Designing a minibinder for an F5/8 type C domain

How can a small helical protein hold on to a surface where aromatic and greasy side chains lie among histidines, lysines and polar loops? It must cover the nonpolar parts while repaying any polar group it takes away from water. Our target is an F5/8 type C domain-containing protein from Spizellomycetales.

Target sequence: MPAQENLALASAGAKISMATSWHLVHKAENTIDSNNKTFWVTTGLFPHELILTLPQVVTVRKIIITSMKVARWTVESSVAEKPQLFEPFTEQDVEDADQSIQTVTLLSSNPETLARHLRLIIAKGHAPFTSVHKVIVYGDPVSSAG

Starting binder, 75 residues: DLRERVKKYLKIFIRIYLVPNGEDDFSEEDDEAVDELLEAFEEAVEEREENGGNPDISPQVIVELVDVVWEKYRQ

This is the structural model for those sequences.
């Protein structure tokens, strides 16, 4: 099989449709810019979330997230044209990696789950600040039939 | 203690900055750069209070001040 392409890149047409925590420099779009030196930082009360909109409907095989101090991810998905009508996708506790980057692989409990939008929710943190560095989505666009 | 709590939060934020930027190795128990940033942070808090700013040190205030201090440090 050829190498999989990350569907969550801004250069590939993905975008951040919403984020509950904003910062002029450390904004949510930094999670899809392929620049390992940028990150989204969250402050304030949990939960925090961002909505990733893919350029097309895909079967999502896995989501890989690099972060710091996240304690729990909850993920929802939607196939609607607009980022609404979300349904549960998966959730996972994340171990504190101390002063290191956490790498989390999130798999759908239903491998046929389609998504146009992914709602990524930081339900809990190990610290009052969290960061999300990159969000990577591997899957198959529906129109290309696998 | 408030000062110790702020120091803990600052160290966490500095780690968040250092890991993605990867240019410096501040990591170990030798925290000289952390101490310089802590001093600059305390000066920034004092200046913010003198200008009528919010005296509470929230996580958002820490992020804002660390960004300002970090930009000065990098030059």
């Amino acid at each position: 099989m050829p190498a999989q392409e990350n569907l969550a890149l801004a250069s590939a047409g993905a975008k951040i449709s919403m984020a509950t925590s904003w910062h002029l420099v450390h904004k949510a779009e930094n999670t899809i810019d392929s620049n390992n030196k940028t990150f989204w930082v969250t402050t304030g009360l949990f939960p925090h979330e961002l909505i990733l909109t893919l350029p097309q409907v895909v079967t999502v095989r896995k989501i890989i997230i690099t972060s710091m101090k996240v304690a729990r991810w909850t993920v929802e998905s939607s196939v609607a044209e607009k980022p609404q009508l979300f349904e549960p996708f998966t959730e996972q506790d994340v171990e504190d990696a101390d002063q290191s980057i956490q790498t989390v692989t999130l798999l759908s409990s239903n491998p046929e789950t389609l998504a146009r939008h992914l709602r990524l929710i930081i339900a809990k943190g190990h610290a009052p600040f969290t960061s999300v560095h990159k969000v990577i989505v591997y899957g198959d666009p529906v129109s290309s039939a696998g | 203690d408030l000062r110790e709590r702020v120091k803990k939060y600052l160290k966490i934020f500095i780690r968040i900055y250092l890991v993605p930027n990867g240019e410096d190795d501040f990591s170990e128990e030798d925290d000289e750069a952390v101490d310089e940033l802590l001093e600059a942070f305390e000066e920034a808090v004092e200046e913010r209070e003198e200008n009528g700013g919010n005296p509470d040190i929230s996580p958002q205030v820490i992020v804002e001040l660390v960004d300002v201090v970090w930009e000065k440090y990098r030059q």

Every structure and outcome here is a model's prediction, untested by experiment. Each candidate is compared with the parent sequence, meaning the best design so far, and every swap is in the binder. The starting design has no reliably predicted position on the target.

1. Do Tyr17 to Val (helix 1), Glu23 to Asp (loop) and Asp67 to Lys (helix 3) raise, lower or preserve binding? Prediction: they lower it. The swaps remove a ring, shorten an acid and reverse a charge, but neither design docks convincingly, so contacts cannot say why.

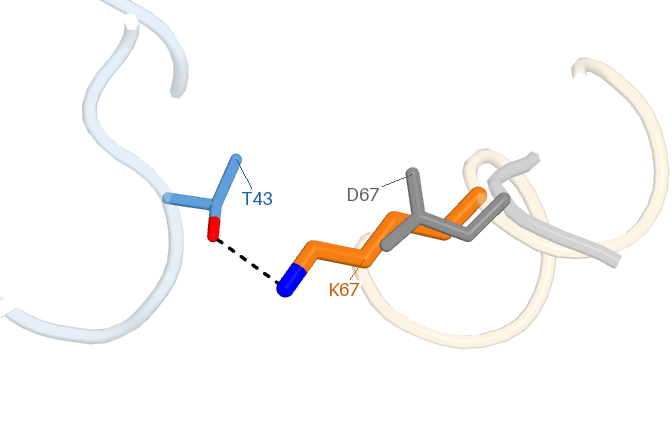
Asp67 to Lys near target Thr43, with the old binder overlaid on the new pose; old side chains are gray, new ones orange and target residues blue. Dashes in these pictures mark polar contacts in a single prediction; the discussion ignores those that don't recur across predictions.

2. Suppose we might order Gln60 to Asn with Val63 to Ile, both in helix 3. Would it bind better or worse than the parent sequence? Prediction: worse. Both swaps are conservative, and the binder's placement remains uncertain.

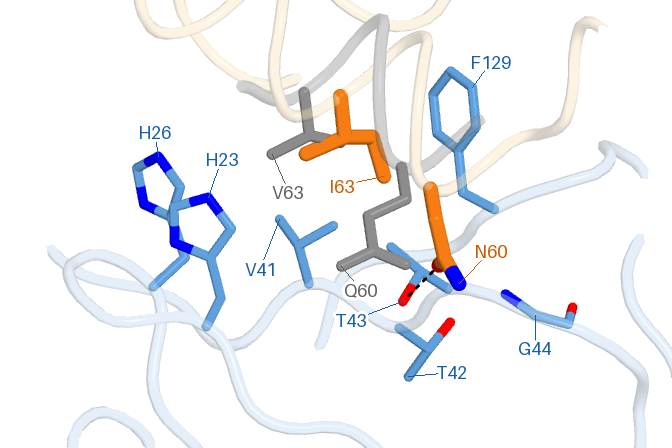
Val63 to Ile and Gln60 to Asn, with target His23, His26, Thr43 and Phe129.

3. Do Tyr17 to Ser and Pro20 to Asp (helix 1), with Ile62 to Met (helix 3), make the association less stable? Prediction: yes, less stable. Helix 1 becomes more polar, with no dependable interface to interpret.

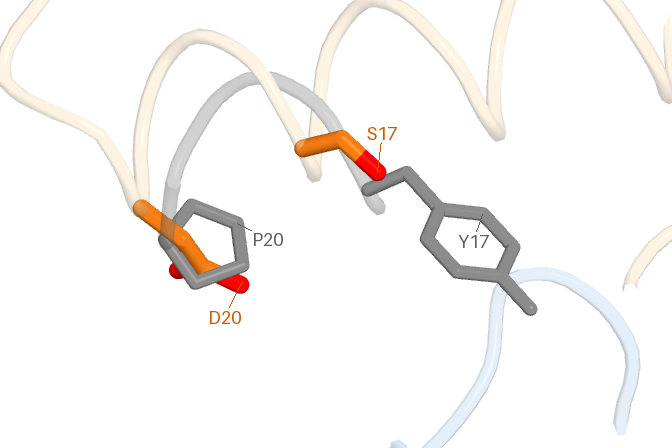
Pro20 to Asp and Tyr17 to Ser, with no target residue near enough to draw.

4. Do Phe13 to Leu, Arg15 to Ala and Pro20 to Asp, all in helix 1, enhance binding? Prediction: no, they reduce it. This candidate sheds a ring and becomes more negative, and its position stays unresolved.

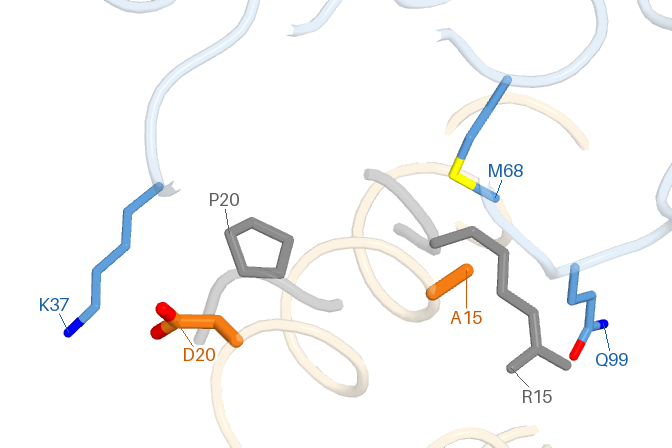
Pro20 to Asp and Arg15 to Ala, with target Lys37, Met68 and Gln99.

5. Do Ile12 to Lys, Phe13 to Thr and Val19 to Ile, in helix 1, raise, lower or preserve binding? Prediction: they lower it. Losing nonpolar surface at 12 and 13 may hurt, though there is no trustworthy pose to check.

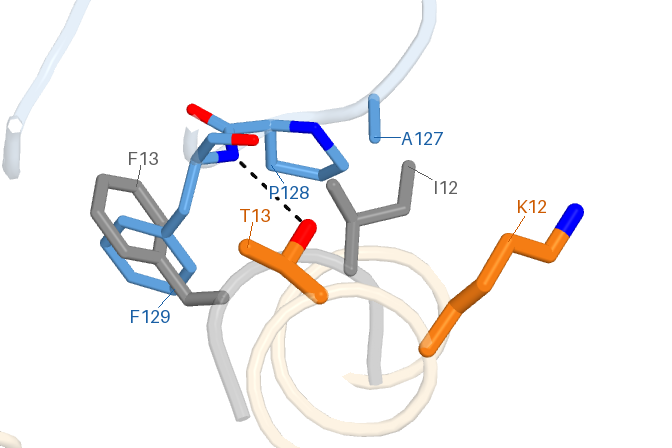
Phe13 to Thr and Ile12 to Lys, with target Ala127, Pro128 and Phe129.

6. Would Tyr9 to Val (helix 1), with Glu23 to Gln and Ser27 to Val (loop), bind better or worse? Prediction: worse. An aromatic ring, a charge and a small hydroxyl side chain go together; without a settled pose, we cannot assign blame.

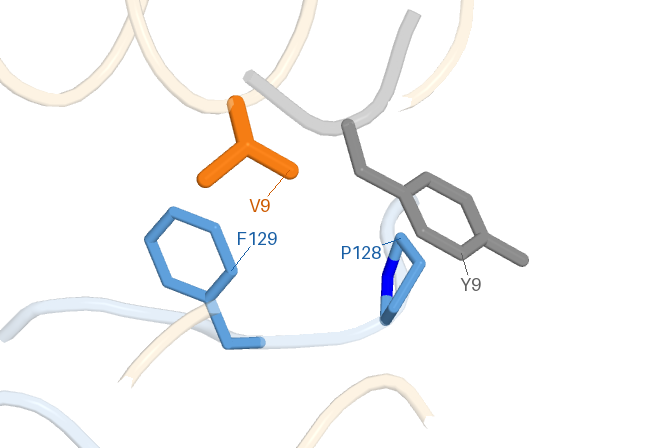
Tyr9 to Val, with target Pro128 and Phe129.

7. Do Ser27 to Asp (loop), Pro59 to Asn and Gln60 to Pro (helix 3) destabilize the association? Prediction: no, stability is about the same. The proline moves along by one position, and docking remains unclear. The starting design is still the parent sequence.

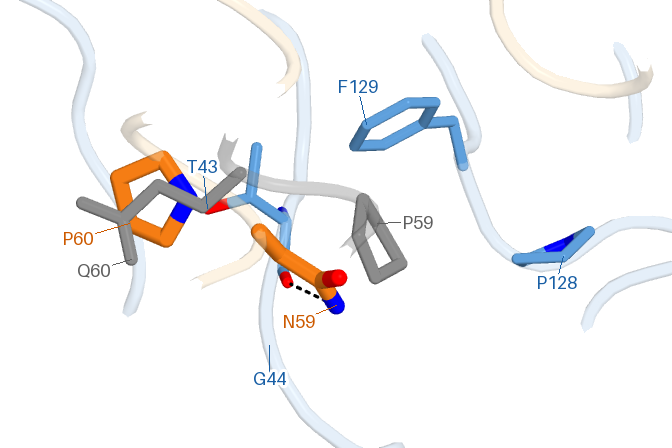
Pro59 to Asn and Gln60 to Pro, with target Thr43, Gly44, Pro128 and Phe129.

8. Do Pro20 to Ala (helix 1), Ala33 to Ile (helix 2) and Pro59 to Asp (helix 3) enhance binding? Prediction: yes, they enhance it. A credible pose appears. Ala20 rests against target Lys37 and Phe39, Asp59 grazes target Thr43 and Gly44, and Ile33 makes no lasting contact. Alanine restores the backbone hydrogen-bond donor that proline lacks and may steady helix 1, though no swap is tested alone. All three are carried forward.

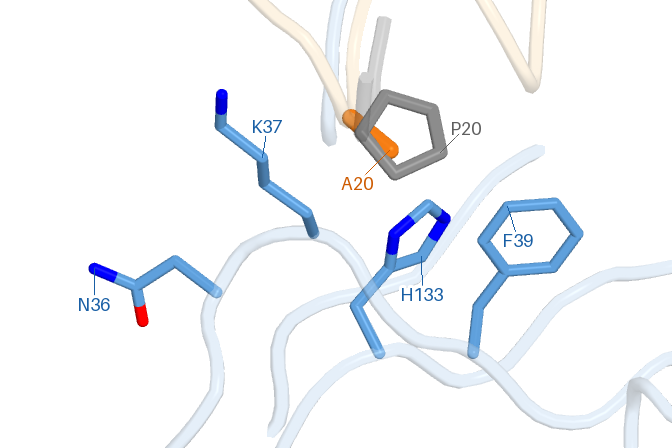
Pro20 to Ala, with target Asn36, Lys37, Phe39 and His133.

9. Do Tyr9 to Phe, Ile16 to Thr and Val63 to Ile raise, lower or preserve binding? Prediction: they lower it. In the parent sequence, Tyr9 lies against target Pro128 and Phe129, Ile16 against target Phe39, Met68, Phe129 and Ser131, and Val63 against target Thr43 and Phe129. With all three altered, the pose becomes uncertain, perhaps because their shared packing around Phe129 is disturbed.

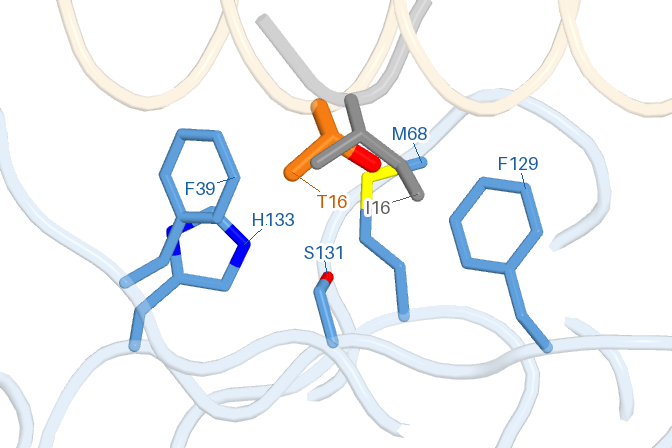
Ile16 to Thr, with target Phe39, Met68, Phe129, Ser131 and His133.

10. Should we order Lys11 to Glu (helix 1) with Gln60 to Asn: is it better or worse? Prediction: worse. Lys11 has no steady partner, whereas Glu11 brushes target Gln99. Gln60 only skims target Trp22 and Thr43, whereas Asn60 hydrogen-bonds to Thr43. Binder Phe13 trades target His26 for Phe129, and binder Tyr17 gains a hydrogen bond to His26. These contacts do not explain the decline.

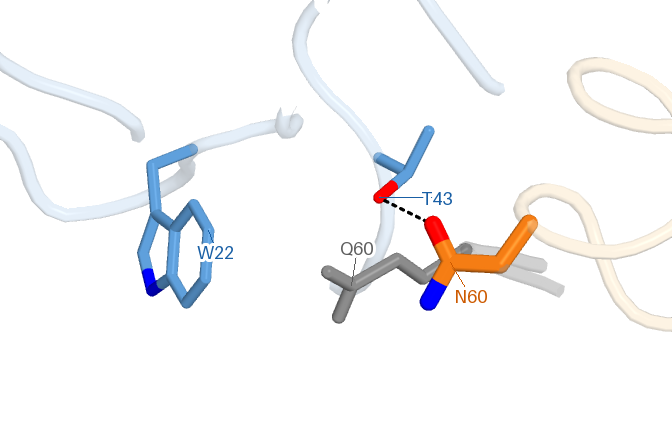
Gln60 to Asn, with target Trp22 and Thr43.

11. Do Ile16 to Thr and Val19 to Glu make the association less stable? Prediction: yes, much less stable. Val19 in the parent sequence sits against target Met68 and Ile101, near the patch Ile16 covers. Putting a charge against those greasy side chains is plausibly costly, especially with less nonpolar bulk at 16. No reliable pose survives.

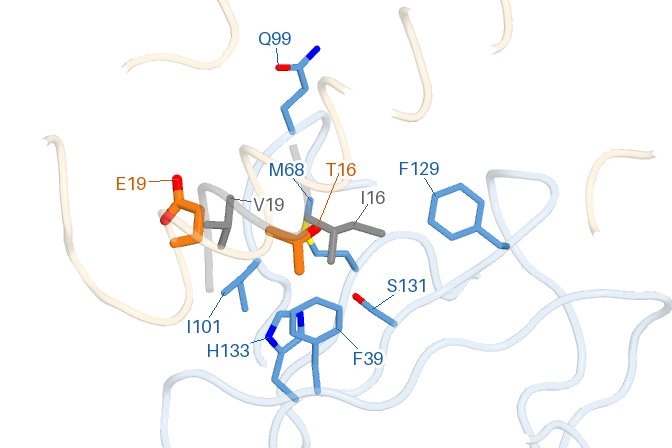
Ile16 to Thr and Val19 to Glu, with target Phe39, Met68, Ile101 and Phe129.

12. Do Ile16 to Gly, Asn21 to Asp (helix 1) and Val63 to Met enhance binding? Prediction: no, they reduce it greatly. Glycine removes the packing side chain at 16 and tends to loosen helices, while methionine may fit poorly where Val63 sits. Asn21 touches target Lys37, so an acid there looks reasonable, yet the model can no longer place the binder.

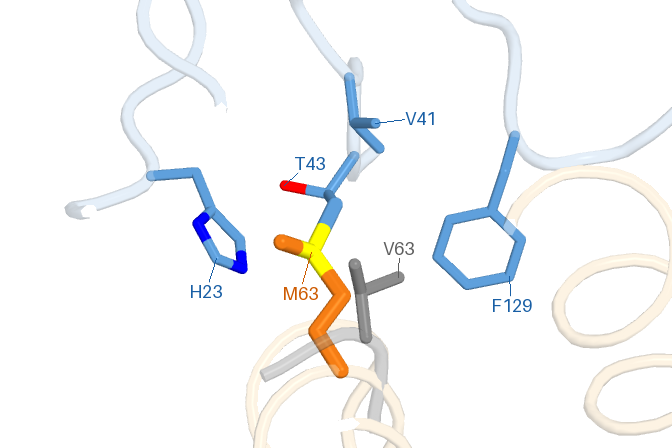
Val63 to Met, with target His23, Val41, Thr43 and Phe129.

13. Do Phe13 to Met, Arg15 to Phe and Tyr17 to Arg raise, lower or preserve binding? Prediction: they lower it sharply. In the parent sequence, Phe13 meets target His26 and Phe39, Arg15 meets target Gln99, and Tyr17 also meets Phe39. Removing both rings beside Phe39 while adding one at 15 may spoil the fit; the pose dissolves into uncertainty.

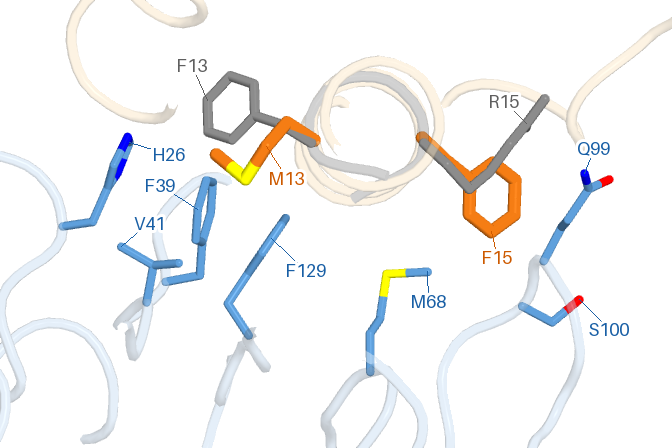
Arg15 to Phe and Phe13 to Met, with target His26, Phe39, Met68 and Gln99.

14. Would Lys11 to Glu, Phe13 to Lys and Arg15 to Ala bind better or worse than the parent sequence? Prediction: far better. The pose shifts. Position 11, previously unengaged, now forms a salt bridge with target Lys69 and a hydrogen bond with target Gln99. Lys13 keeps target Phe39 but gives up His26, and Ala15 lies against target Met68 where arginine reached Gln99. Binder Ile16 leaves Met68 and Phe129, while binder Arg5 and Lys8 reach target Pro128 and Ala127, respectively. Charge pairing and a smaller residue at 15 may reseat the helix. Glu11 and Ala15 each appeared in losing candidates, so credit goes to the combination, which becomes the parent sequence.

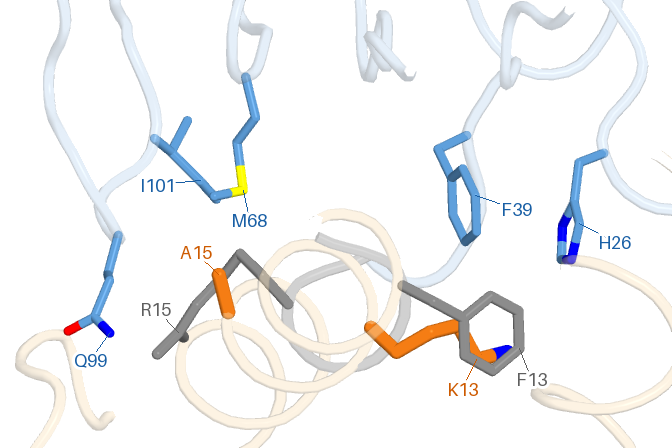
Phe13 to Lys and Arg15 to Ala, with target His26, Phe39, Met68 and Gln99.

15. Do Arg5 to Leu (helix 1) and Lys13 to Tyr destabilize the association? Prediction: yes, severely. Leu5 loses arginine's contact with target Pro128. Tyr13 leaves target Phe39 for His26, Val41 and Phe129, hydrogen-bonding to His26. The pose shifts, and binder Tyr9 loses its own bond to His26. A ring at 13 may compete for the site Tyr9 occupies.

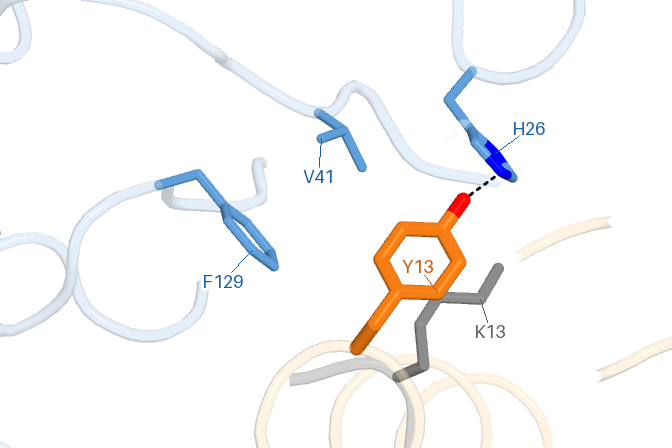
Lys13 to Tyr, with target His26, Val41 and Phe129.

16. Do Ile16 to Thr and Glu64 to Asp (helix 3) enhance binding? Prediction: yes, they enhance it. Thr16 keeps isoleucine's contacts with target Lys37, Phe39 and His133 and adds a hydrogen bond to His133. Asp64 hydrogen-bonds to target His23, where glutamate had no steady partner. Why did Thr16 accompany losses earlier? Its companion swaps differed, and position 16 then faced target Met68 and Phe129; its present, more polar surroundings probably suit a hydroxyl. Both swaps are kept.

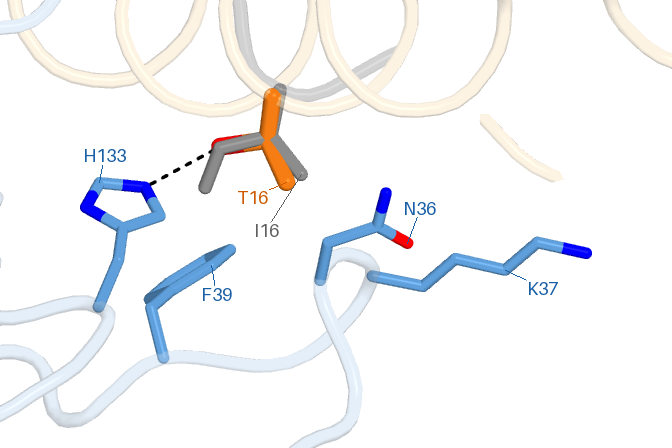
Ile16 to Thr, with target Asn36, Lys37, Phe39 and His133.

17. Do Tyr9 to Phe, Ile14 to Met (helix 1) and Trp70 to Phe (helix 3) raise, lower or preserve binding? Prediction: they roughly preserve it. Phe9 loses the hydrogen bond to target His26 but still covers target Phe39, Val41 and Phe129, suggesting that the ring matters more than the hydroxyl. Positions 14 and 70 have no steady target contact either way. The parent sequence stays.

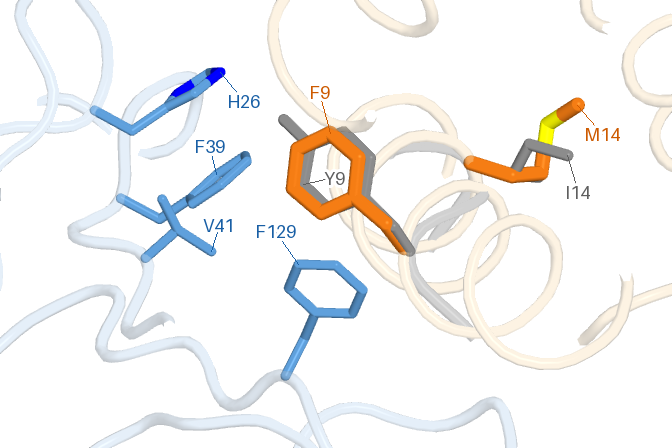
Tyr9 to Phe and Ile14 to Met, with target His26, Phe39, Val41 and Phe129.

18. Would Lys8 to Ala (helix 1), Tyr9 to Phe and Leu37 to Ile (helix 2) bind better or worse? Prediction: worse. Ala8 removes a like-charge encounter with target Lys69 and trades target Ala127 for Phe129. Phe9 again retains its packing without the hydrogen bond, and position 37 stays off the interface. Binder Asp59 even gains a hydrogen bond to the backbone of target Gly44. The contacts offer no clear cause.

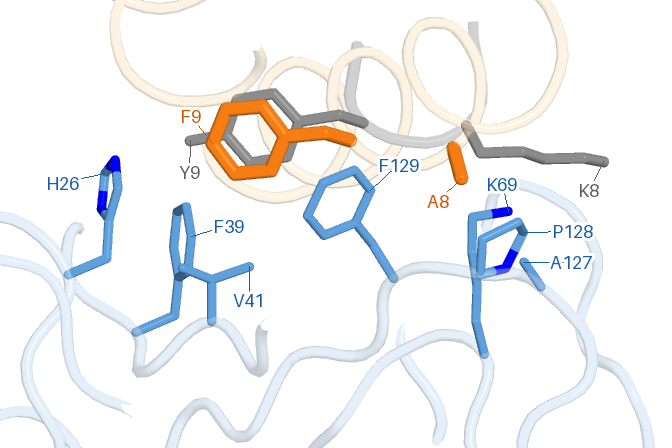
Tyr9 to Phe and Lys8 to Ala, with target His26, Phe39, Lys69, Ala127 and Phe129.

The best design overall is candidate 16, combining the swaps of candidates 8, 14 and 16. Its interface is confidently modelled, and its predicted binding is far better than the start's.

Final sequence: DLRERVKKYLEIKIATYLVANGEDDFSEEDDEIVDELLEAFEEAVEEREENGGNPDISDQVIVDLVDVVWEKYRQ

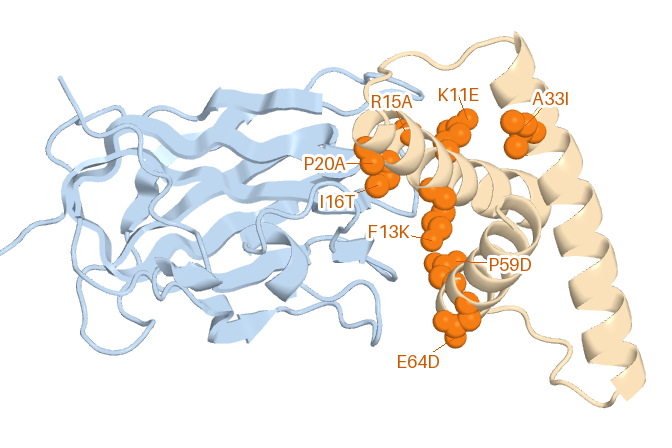
The final complex, with the target pale blue, the binder pale orange and side chains that differ from the start as orange spheres.

So what does this target want? The predictions favor a nonpolar center on helix 1: an aromatic ring at 9 over target Phe39, Val41 and Phe129, Ile12 among target Phe39, Met68 and Phe129, and Val19 against target Ile101. They favor small residues at 15 and 20, lysine at 13, and Arg5 against target Pro128.

Around that center they favor matched polar groups: Glu11 for target Lys69 and Gln99, and Thr16 for target His133. Helix 3 supplies Ile62 and Val63 against target Phe129, with Gln60, Asp64 and Asp67 hydrogen-bonding to target Thr43, His23 and His26, respectively.

The predictions discourage a ring at 13 in this pose, glycine at 16, a charge at 19, proline at 20 and anything larger than valine at 63. Because swaps always came in groups, these preferences are inferences, and they may hold only within this arrangement of the helices.